The target is bacterial ribonuclease 3, an enzyme that cleaves double-stranded RNA; the sequence used may represent only part of the protein. The binding site is a largely helical surface, bordered by a loop near the N-terminus, that mixes hydrophobic and charged side chains.

Target sequence: MIPKQIPLRNEEIFKLAMRHRSAAPTNPVADSYERLEFFGDSVLGLVVAQYLYEHHPTWDQGMLSKAKSSVVKEEPLADVALKLGLQEFIELSPSEEATGGRMRPSILADTVEAIIGGIYLESGLEVARWFVLEQLHPYIMRISGGDVSPDDFKSKLQEVAQAIWRKSPSYRVAKESGFAHERRFHVQVIFDEEVIGEGSGRSKKEAEQDAARDALAVIDRYRRDRERGREAKEDPYL

Starting minibinder, 74 residues: MTAYQAIARLGDIEIEYRWVMPQGEESPEDVKRRFRGLLEEFMDYVRNEIRDQFDDEDMEMIEERIDLYMEEMA

Computed backbone of the complex, before any changes:
């Protein structure tokens, strides 16, 4: 009955986590998922915040907060609910069902938080943490650039820039150098009208990958410098 | 320790494997060997030190999980 991916054996907790308040008209406080959801929200936030803190020691509070918000949002949680098949178990009133409640992202997301709360109550933080990270790892890796190939630095940079700033870097060939038979391309990565990385290679594509690698190494410093007003005009030509 | 807790420990190792960046001159095969080693070390503890904490159903669940992760790192 309980989906195999959910580390929960208590069927009454699972049923409570699946009961929308519309299906609990007599006592929605005791008989709906809302109290489990409330608790699960705190567990989810703690787990994701701890993971980001431990794996991104150079991210400041603002970057950590923004990344966490993008992972624990309604959309990722609703996607998790659908992947787990939770929509099949959600209890709704006939009227809530008729208005599309079973596929409503807010209800889907709420049930995932309620399940997290239930797992914590049954098995503690360690099991809840594993479940959260297993289900949300794709979203965490996307904002960290780690879910792409280790050698695809362009895709890593694109994902980080999109997740944090909703902007994309661009690339330009700054020059070609070397002997005629050993020509090399020098490429710059441009972000927000500033050069944030440079690289070279025997092809434009290789040089772009090298430039993206360089940009990934400094992107956090670039952001911190702008936020302090010390200025993006630490002249890239010095 | 419960079976879910044991599985959570295996899962933590597998999630770190997915995140890992090569260190120094590590090859992709070196990374796999390192994480397979961590999984095997924990399973040695489960099988030899705390085996009596699990019934046969719990052990089957744990062994199924380690088999899955070892296959992913093969």
């Amino acid at each position: 009955m309980i989906p195999k991916q959910i580390p929960l054996r208590n069927e009454e907790i699972f049923k409570l986590a699946m009961r929308h308040r519309s299906a609990a008209p007599t006592n929605p406080v005791a008989d709906s998922y809302e109290r489990l959801e409330f608790f699960g929200d705190s567990v989810l936030g703690l787990v994701v915040a701890q993971y980001l803190y431990e794996h991104h020691p150079t991210w400041d509070q603002g970057m950590l907060s923004k990344a966490k918000s993008s992972v624990v949002k309604e959309e990722p949680l609703a996607d998790v609910a659908l992947k787990l098949g939770l929509q099949e178990f959600i209890e709704l009133s006939p009227s809530e069902e008729a208005t599309g409640g079973r596929m409503r992202p807010s209800i889907l997301a709420d049930t995932v938080e309620a399940i997290i709360g239930g797992i914590y109550l049954e098995s503690g933080l360690e099991v809840a943490r594993w479940f959260v990270l297993e289900q949300l790892h794709p979203y965490i890796m996307r904002i960290s650039g780690g879910d792409v190939s280790p050698d695809d630095f362009k895709s890593k940079l694109q994902e980080v820039a999109q997740a944090i700033w909703r902007k994309s870097p661009s690339y330009r060939v700054a020059k070609e150098s070397g002997f005629a038979h050993e020509r090399r391309f020098h490429v710059q990565v441009i972000f927000d009208e500033e050069v944030i990385g440079e690289g070279s290679g025997r092809s434009k594509k290789e040089a772009e990958q090298d430039a993206a690698r360089d940009a990934l190494a400094v992107i956090d410093r670039y952001r911190r410098d702008r936020e302090r007003g010390r200025e993006a005009k630490e002249d890239p030509y010095l | 320790m419960t079976a879910y807790q044991a599985i959570a420990r295996l899962g933590d190792i597998e999630i770190e494997y997915r995140w890992v960046m090569p260190q120094g001159e590590e090859s992709p095969e070196d990374v796999k060997r390192r994480f397979r080693g961590l999984l095997e070390e924990f399973m040695d503890y489960v099988r030899n030190e705390i085996r009596d904490q699990f019934d046969d159903e719990d052990m089957e669940m744990i062994e199924e999980r380690i088999d899955l992760y070892m296959e992913e790192m093969a």

The binder's first helix supplies most of the starting interface. Its Tyr4 lies against target Pro7, Leu8, Arg9 and Val127, its Ile7 and Ala8 meet target Trp130, and its later turns reach target Leu133, Glu134, His137, His55 and Met141. From the third helix, binder Asp58 pairs with target Arg9, and binder Arg65 rests on target Trp130.

All structures and effects on binding come from computer modelling, not from measurement. Each variant is made from the best design so far, the incumbent, and its edits are carried forward only if it improves on that design.

## Variant 1: Arg9→Pro

Arg9→Pro is predicted to destabilize the complex severely. Binder Arg9, in the first helix, forms a salt bridge with target Glu126, whereas the proline variant cannot be placed reliably on the target. Proline removes both the charge and a backbone hydrogen-bond donor, so it may distort the main binding helix as well as break the ion pair.

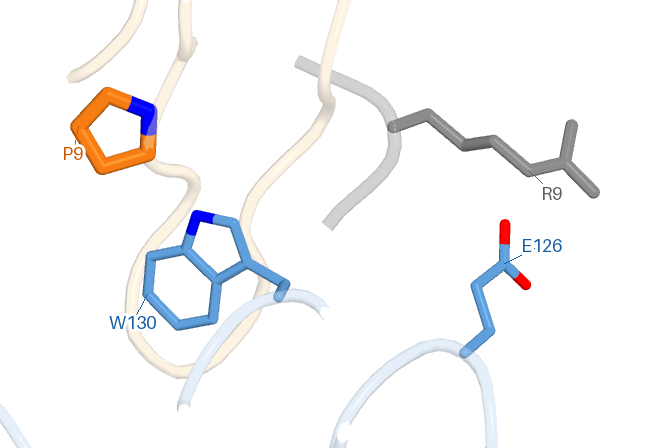
Arg9→Pro laid onto the incumbent's pose near target Glu126 and Trp130, with the old side chain gray, the new one orange and target residues blue. Only one of the repeated predictions is pictured each time, with dashes for its possible hydrogen bonds; the text counts only contacts that most of the models share.

## Variant 2: Trp19→His and Pro22→Asn

Together, Trp19→His and Pro22→Asn are predicted to stabilize the complex, and this variant becomes the incumbent. Both lie late in the first helix. Binder Trp19 touches target His55, His56 and Met141, of which the smaller histidine keeps only His55. Binder Asn22 takes up the contact with Met141, where the proline had no stable partner, and the binder shifts. Removing the proline may give a more regular helix, but the two contributions cannot be separated.

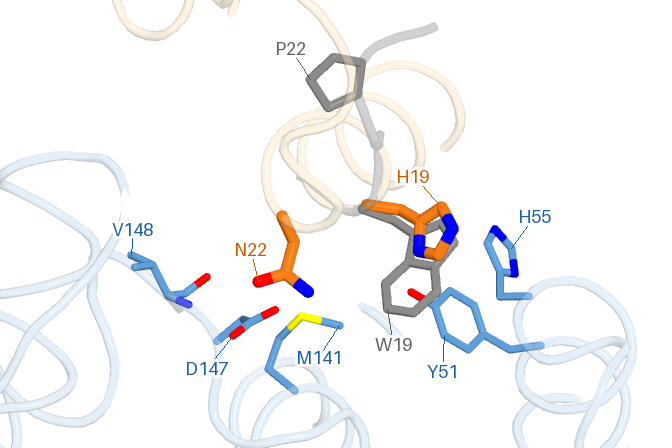
Trp19→His and Pro22→Asn near target Tyr51, His55 and Met141, with the old binder laid onto the new pose.

## Variant 3: Asp12→Ile

A further stabilization is predicted for Asp12→Ile, which joins the incumbent. Midway along the first helix, binder Asp12 forms a salt bridge with target Arg129. Isoleucine instead lies against target Arg129 and Trp130, with some movement of the binder. A carboxylate is costly to shield from water and is a poor helix former, so its removal may matter more than the lost ion pair.

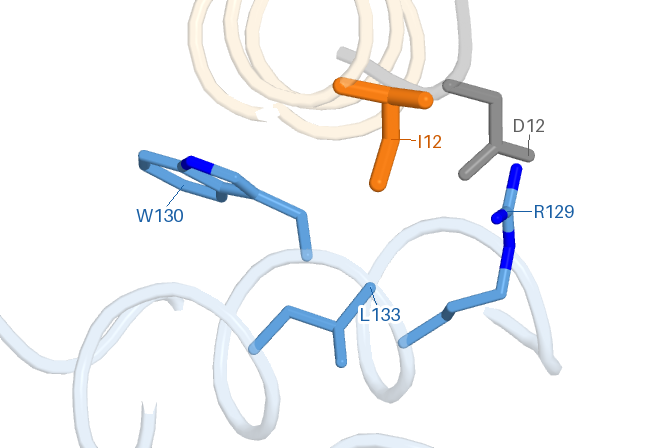
Asp12→Ile beside target Arg129, Trp130 and Leu133.

## Variant 4: Gln5→His and Tyr69→Phe

Combining Gln5→His with Tyr69→Phe is predicted to destabilize the complex strongly. In the first helix, histidine preserves glutamine's hydrogen bond to the backbone of target Ser123 and its contact with target Val127. In the third, binder Tyr69 grazes target Trp130, while phenylalanine makes no lasting contact.

As the binder repositions, it gains packing against target Glu126 and His137, but its Arg18 loses a hydrogen bond to His137 and its Arg65 leaves Trp130. The third helix may be less well seated without the tyrosine hydroxyl, although either edit could be responsible.

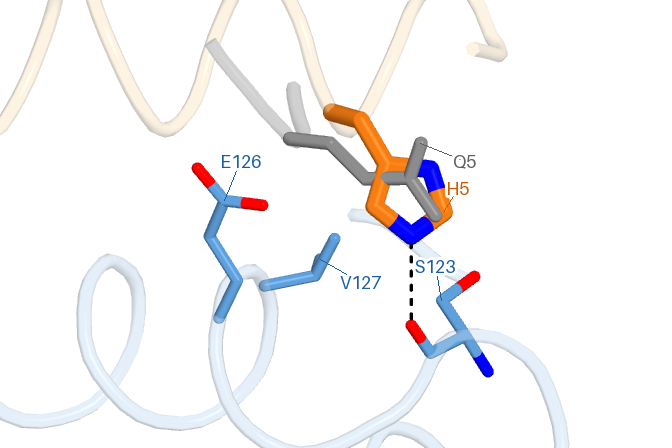
Gln5→His beside target Ser123, Glu126 and Val127.

## Variant 5: Gln5→Glu and Ile66→Tyr

With Gln5→Glu and Ile66→Tyr, predicted stability is essentially unchanged. Glutamate gives up the hydrogen bond to the backbone of target Ser123 and only brushes that residue and Val127, which suggests that the bond contributes little. Binder position 66, in the third helix, has no persistent target contact with either side chain.

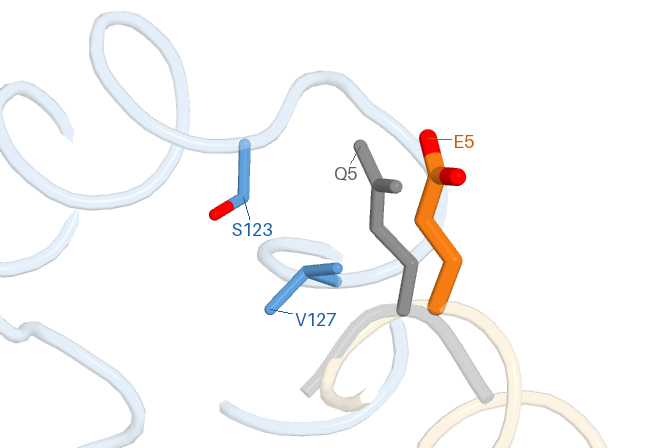
Gln5→Glu with target Ser123 and Val127.

## Variant 6: Gln5→Glu and Glu40→Arg

Gln5→Glu paired with Glu40→Arg is predicted neither to stabilize nor to destabilize the complex appreciably. The binder shifts, and its Glu5 stays against target Val127 without bonding to target Ser123. The charge reversal falls in the second helix, where neither residue engages the target.

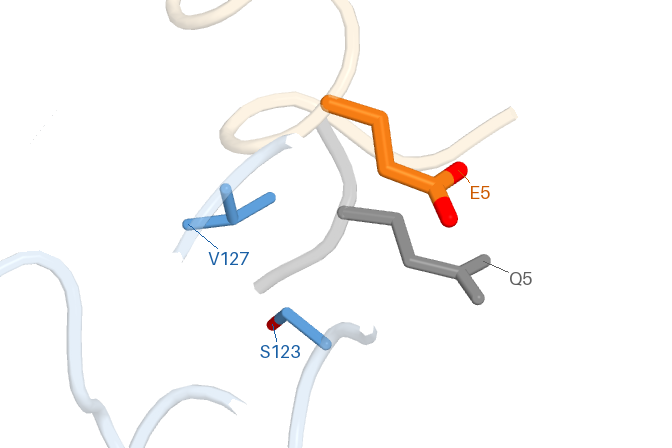
Gln5→Glu next to target Ser123 and Val127.

## Variant 7: Glu14→Ala and Arg65→Gln

The edits Glu14→Ala and Arg65→Gln leave the modelled complex about as stable as before. Alanine removes a first-helix negative charge close to target Glu134, while glutamine loses the arginine's contact with target Trp130.

Elsewhere, binder Tyr69 gains hydrogen bonds to target Trp130 and Glu134, and binder Ile15 reaches target Tyr51. Binder Gln5 and Arg18 lose their hydrogen bonds to target Ser123 and His137, and binder Ile12 parts from Trp130. These gains and losses may roughly cancel.

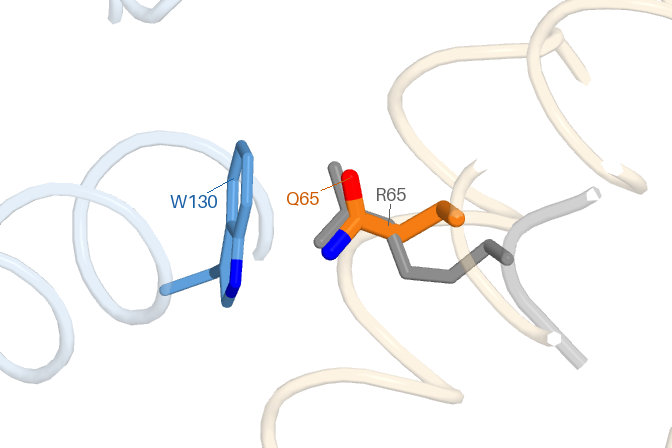
Arg65→Gln beside target Trp130.

## Variant 8: Ala8→Trp and His19→Gly

A large destabilization is predicted for Ala8→Trp with His19→Gly. In the incumbent, binder Ala8 sits against target Val127 and Trp130, and binder His19 touches target His55 and hydrogen-bonds to target Tyr51. The variant has no dependable bound arrangement. Tryptophan may be too large for the space around the alanine, and glycine may loosen the helix, but this pair cannot distinguish those effects.

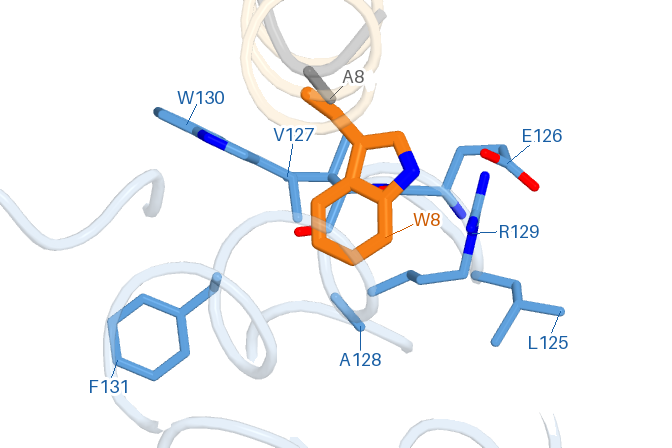
Ala8→Trp laid onto the incumbent's pose, among target residues including Glu126, Val127 and Trp130.

## Variant 9: Ala8→Phe

On its own, Ala8→Phe is predicted to destabilize the complex greatly. Alanine's fit against target Val127 and Trp130 gives way to a model with no well-defined binding mode. This single edit isolates binder position 8: a methyl group probably lets the binder and target helices approach closely, whereas an aromatic ring would force them apart.

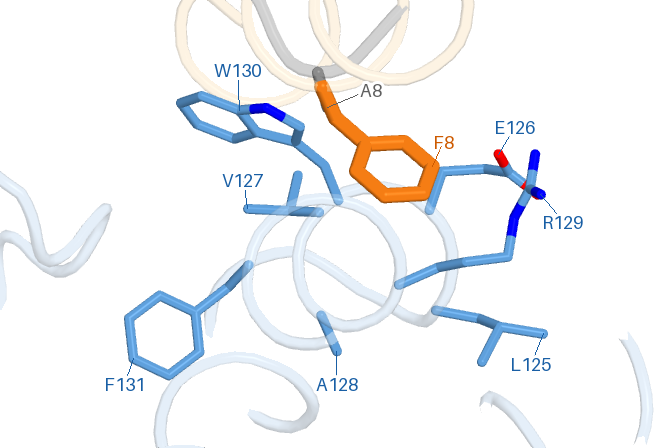
Ala8→Phe superimposed on the incumbent's pose, with target Leu125 through Phe131.

## Variant 10: Gln5→Glu and Asp55→Ser

Gln5→Glu with Asp55→Ser has little effect on computed stability. Binder Glu5 again lacks glutamine's bond to the target backbone and makes only glancing contact with target Ser123 and Val127. Position 55 lies in a binder loop and has no regular partner on the target as either aspartate or serine.

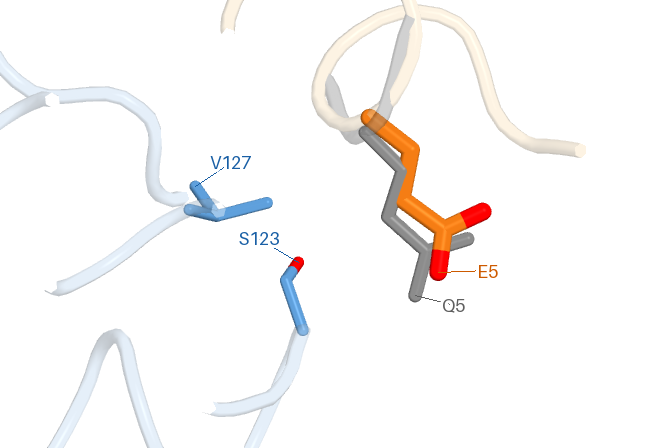
Gln5→Glu near target Ser123 and Val127.

## Variant 11: Ala8→Met and Arg18→Ser

Ala8→Met and Arg18→Ser together are predicted to be highly destabilizing. The edits replace the small side chain facing target Val127 and Trp130, along with an arginine that pairs with target Glu134 and both touches and hydrogen-bonds to target His137. No reliable placement emerges from which to read new contacts. Crowding at binder position 8 would agree with the phenylalanine result, so the separate cost of losing Arg18 is unknown.

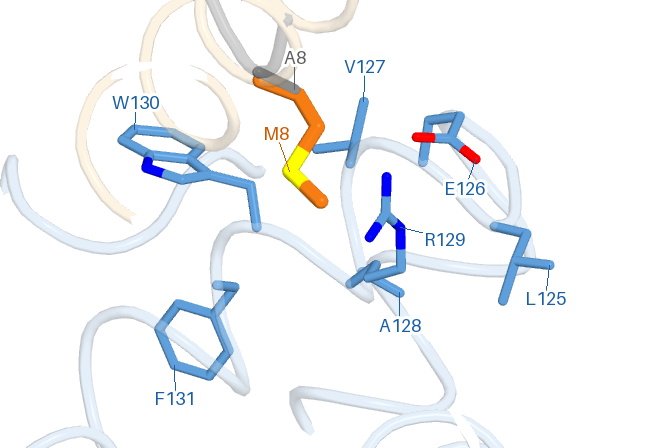
Ala8→Met laid onto the incumbent's pose, with target Val127, Trp130 and their neighbours.

## Variant 12: Tyr4→Arg and Asn22→Tyr

Introducing Tyr4→Arg and Asn22→Tyr, at opposite ends of the first helix, is predicted to destabilize the complex sharply. Binder Arg4 retains tyrosine's contacts with target Pro7, Arg9 and Val127, but loses target Leu8 and brings a positive charge close to target Arg9. That residue also loses its salt bridge with binder Asp58.

Binder Tyr22 keeps the contact with target Met141 and extends to target Lys156 and Leu216. In the shifted pose, binder His19 gains packing while binder Arg18 loses its hydrogen bond to target His137. Repulsion at the target loop is a plausible cause, though neither edit is isolated.

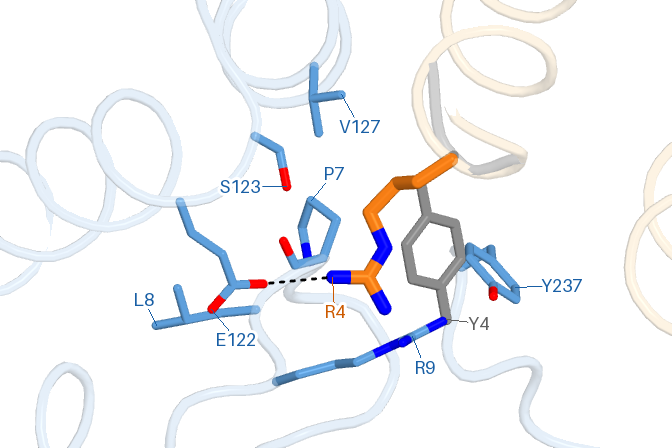
Tyr4→Arg near target Pro7, Leu8, Arg9 and Val127, with the old binder laid onto the new pose.

## Variant 13: Gln5→Glu

Alone, Gln5→Glu is predicted to be about neutral for the complex. Contact with target Val127 persists, and the hydrogen bond to the backbone of target Ser123 disappears, as expected when an amide donor becomes a carboxylate. With no second edit to compensate, this is the clearest sign that the bond is dispensable.

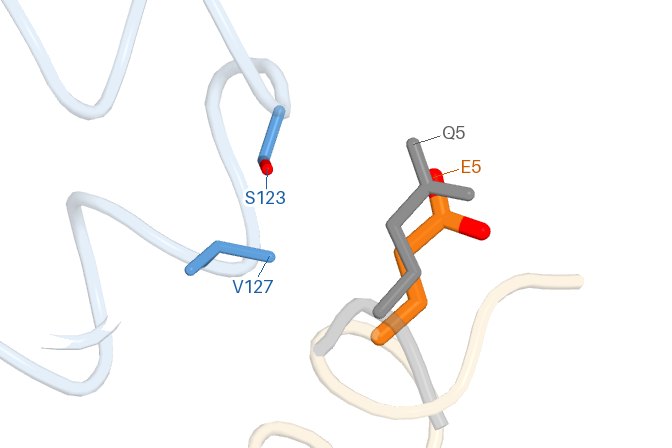
Gln5→Glu alongside target Ser123 and Val127.

## Variant 14: Glu14→Ala

Predicted stability hardly moves with Glu14→Ala. The like-charge pairing with target Glu134 disappears, and alanine makes no sustained contact in its place. Binder Tyr69 gains a hydrogen bond to target Trp130, while binder Gln5 and Arg18 lose theirs to target Ser123 and His137. Relieving this apparent repulsion is not enough to displace the incumbent.

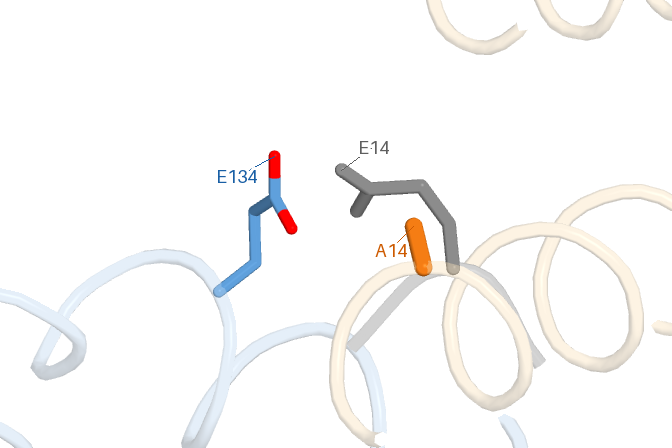
Glu14→Ala beside target Glu134.

## Variant 15: Ala8→Val and Tyr69→Trp

The complex is predicted to be heavily destabilized by Ala8→Val with Tyr69→Trp. In the incumbent, binder Ala8 nestles against target Val127 and Trp130, and binder Tyr69 only skims Trp130; the variant's position on the target is uncertain. Even valine, which branches close to the backbone, may be too bulky at position 8, although the larger ring at position 69 could also contribute.

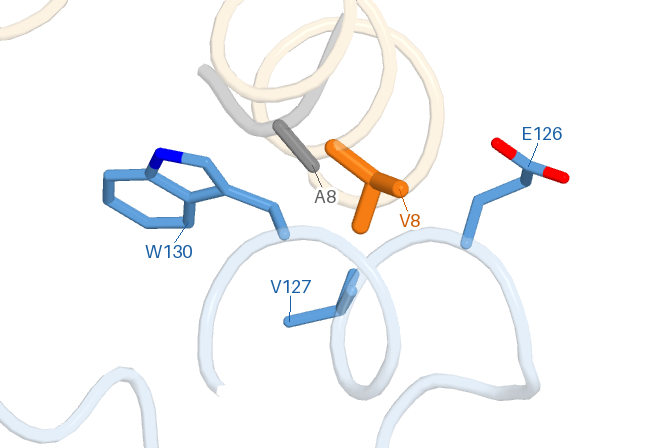
Ala8→Val overlaid on the incumbent's pose, with target Glu126, Val127 and Trp130.

## Variant 16: Ile12→Ala and Glu14→Ala

Ile12→Ala with Glu14→Ala is predicted to stabilize the complex, and both edits are carried forward. Isoleucine's contacts with target Arg129 and Trp130 vanish, as does the negative charge near target Glu134, and neither alanine consistently touches the target.

The binder resettles so that its Tyr4 hydrogen-bonds to the backbone of target Leu8, its Ile15 meets target Tyr51, and its Arg65 forms a salt bridge with target Glu134. Binder Gln5 releases target Ser123 and Val127, and binder Arg18 loses its hydrogen bond to target His137.

Because Glu14→Ala alone is neutral, the gain appears to require Ile12→Ala, by itself or in combination. A small, uncharged, helix-favoring residue at position 12 may let the rest of the interface seat better, consistent with the progression from aspartate through isoleucine to alanine.

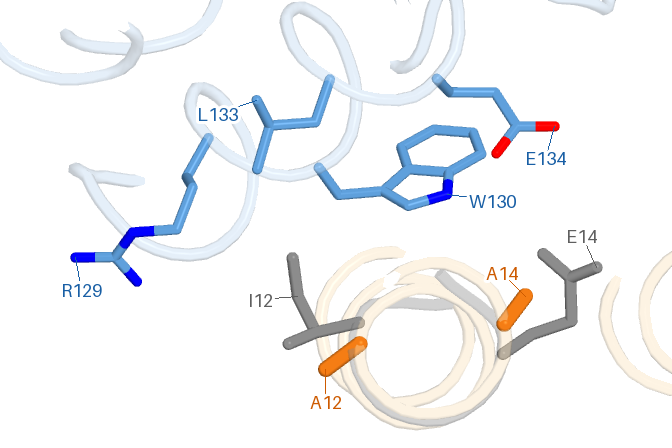
Ile12→Ala and Glu14→Ala with target Arg129, Trp130, Leu133 and Glu134.

## Variant 17: Arg9→Lys

Arg9→Lys produces no appreciable change in predicted stability, so the incumbent keeps its arginine. Lysine preserves the salt bridge with target Glu126. Unlike proline, both residues are positively charged and comfortable in a helix, which probably explains why either serves.

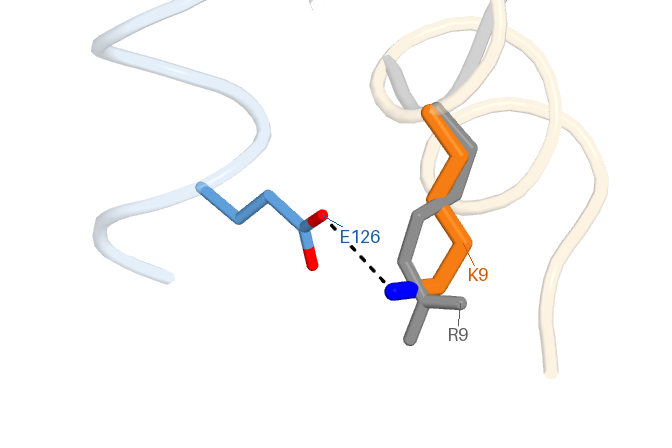
Arg9→Lys beside target Glu126.

## The final design and what the predictions favor

The best design is variant 16, which differs from the start by Asp12→Ala, Glu14→Ala, Trp19→His and Pro22→Asn. It is predicted to form a far more stable complex than the starting binder, and its interface is modelled with confidence.

Final sequence: MTAYQAIARLGAIAIEYRHVMNQGEESPEDVKRRFRGLLEEFMDYVRNEIRDQFDDEDMEMIEERIDLYMEEMA

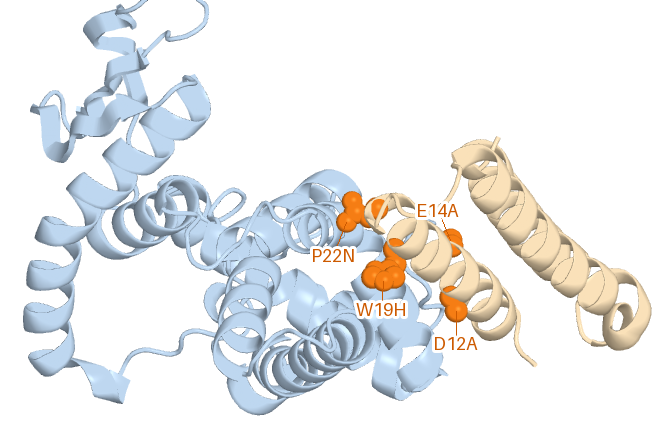
The final complex, with the target pale blue, the binder pale orange and side chains that differ from the start as orange spheres.

The predictions favor a binder helix lying close against target Val127 and Trp130, with alanine at position 8 and hydrophobic Ile7 beside it. Aromatic binder Tyr4 covers the target loop from Pro7 to Arg9, and binder Ile15 meets target Tyr51 and Leu133. Positive side chains complement the nearby acids: arginine or lysine at binder position 9 for target Glu126, and binder Arg18 and Arg65 for target Glu134.

Polar residues complete the modelled interface, with binder Glu16 and His19 at target His55, binder Asn22 at target Met141, binder Asp58 at target Arg9, and binder Tyr69 at target Trp130 and Glu134. Most of these roles rest on modelled contacts rather than isolated edits.

Within the binder, the predictions also favor alanines at positions 12 and 14 together, and accept glutamine or glutamate at position 5. They argue against bulk at position 8, proline at position 9 and, less certainly, a positive charge at position 4 facing target Arg9.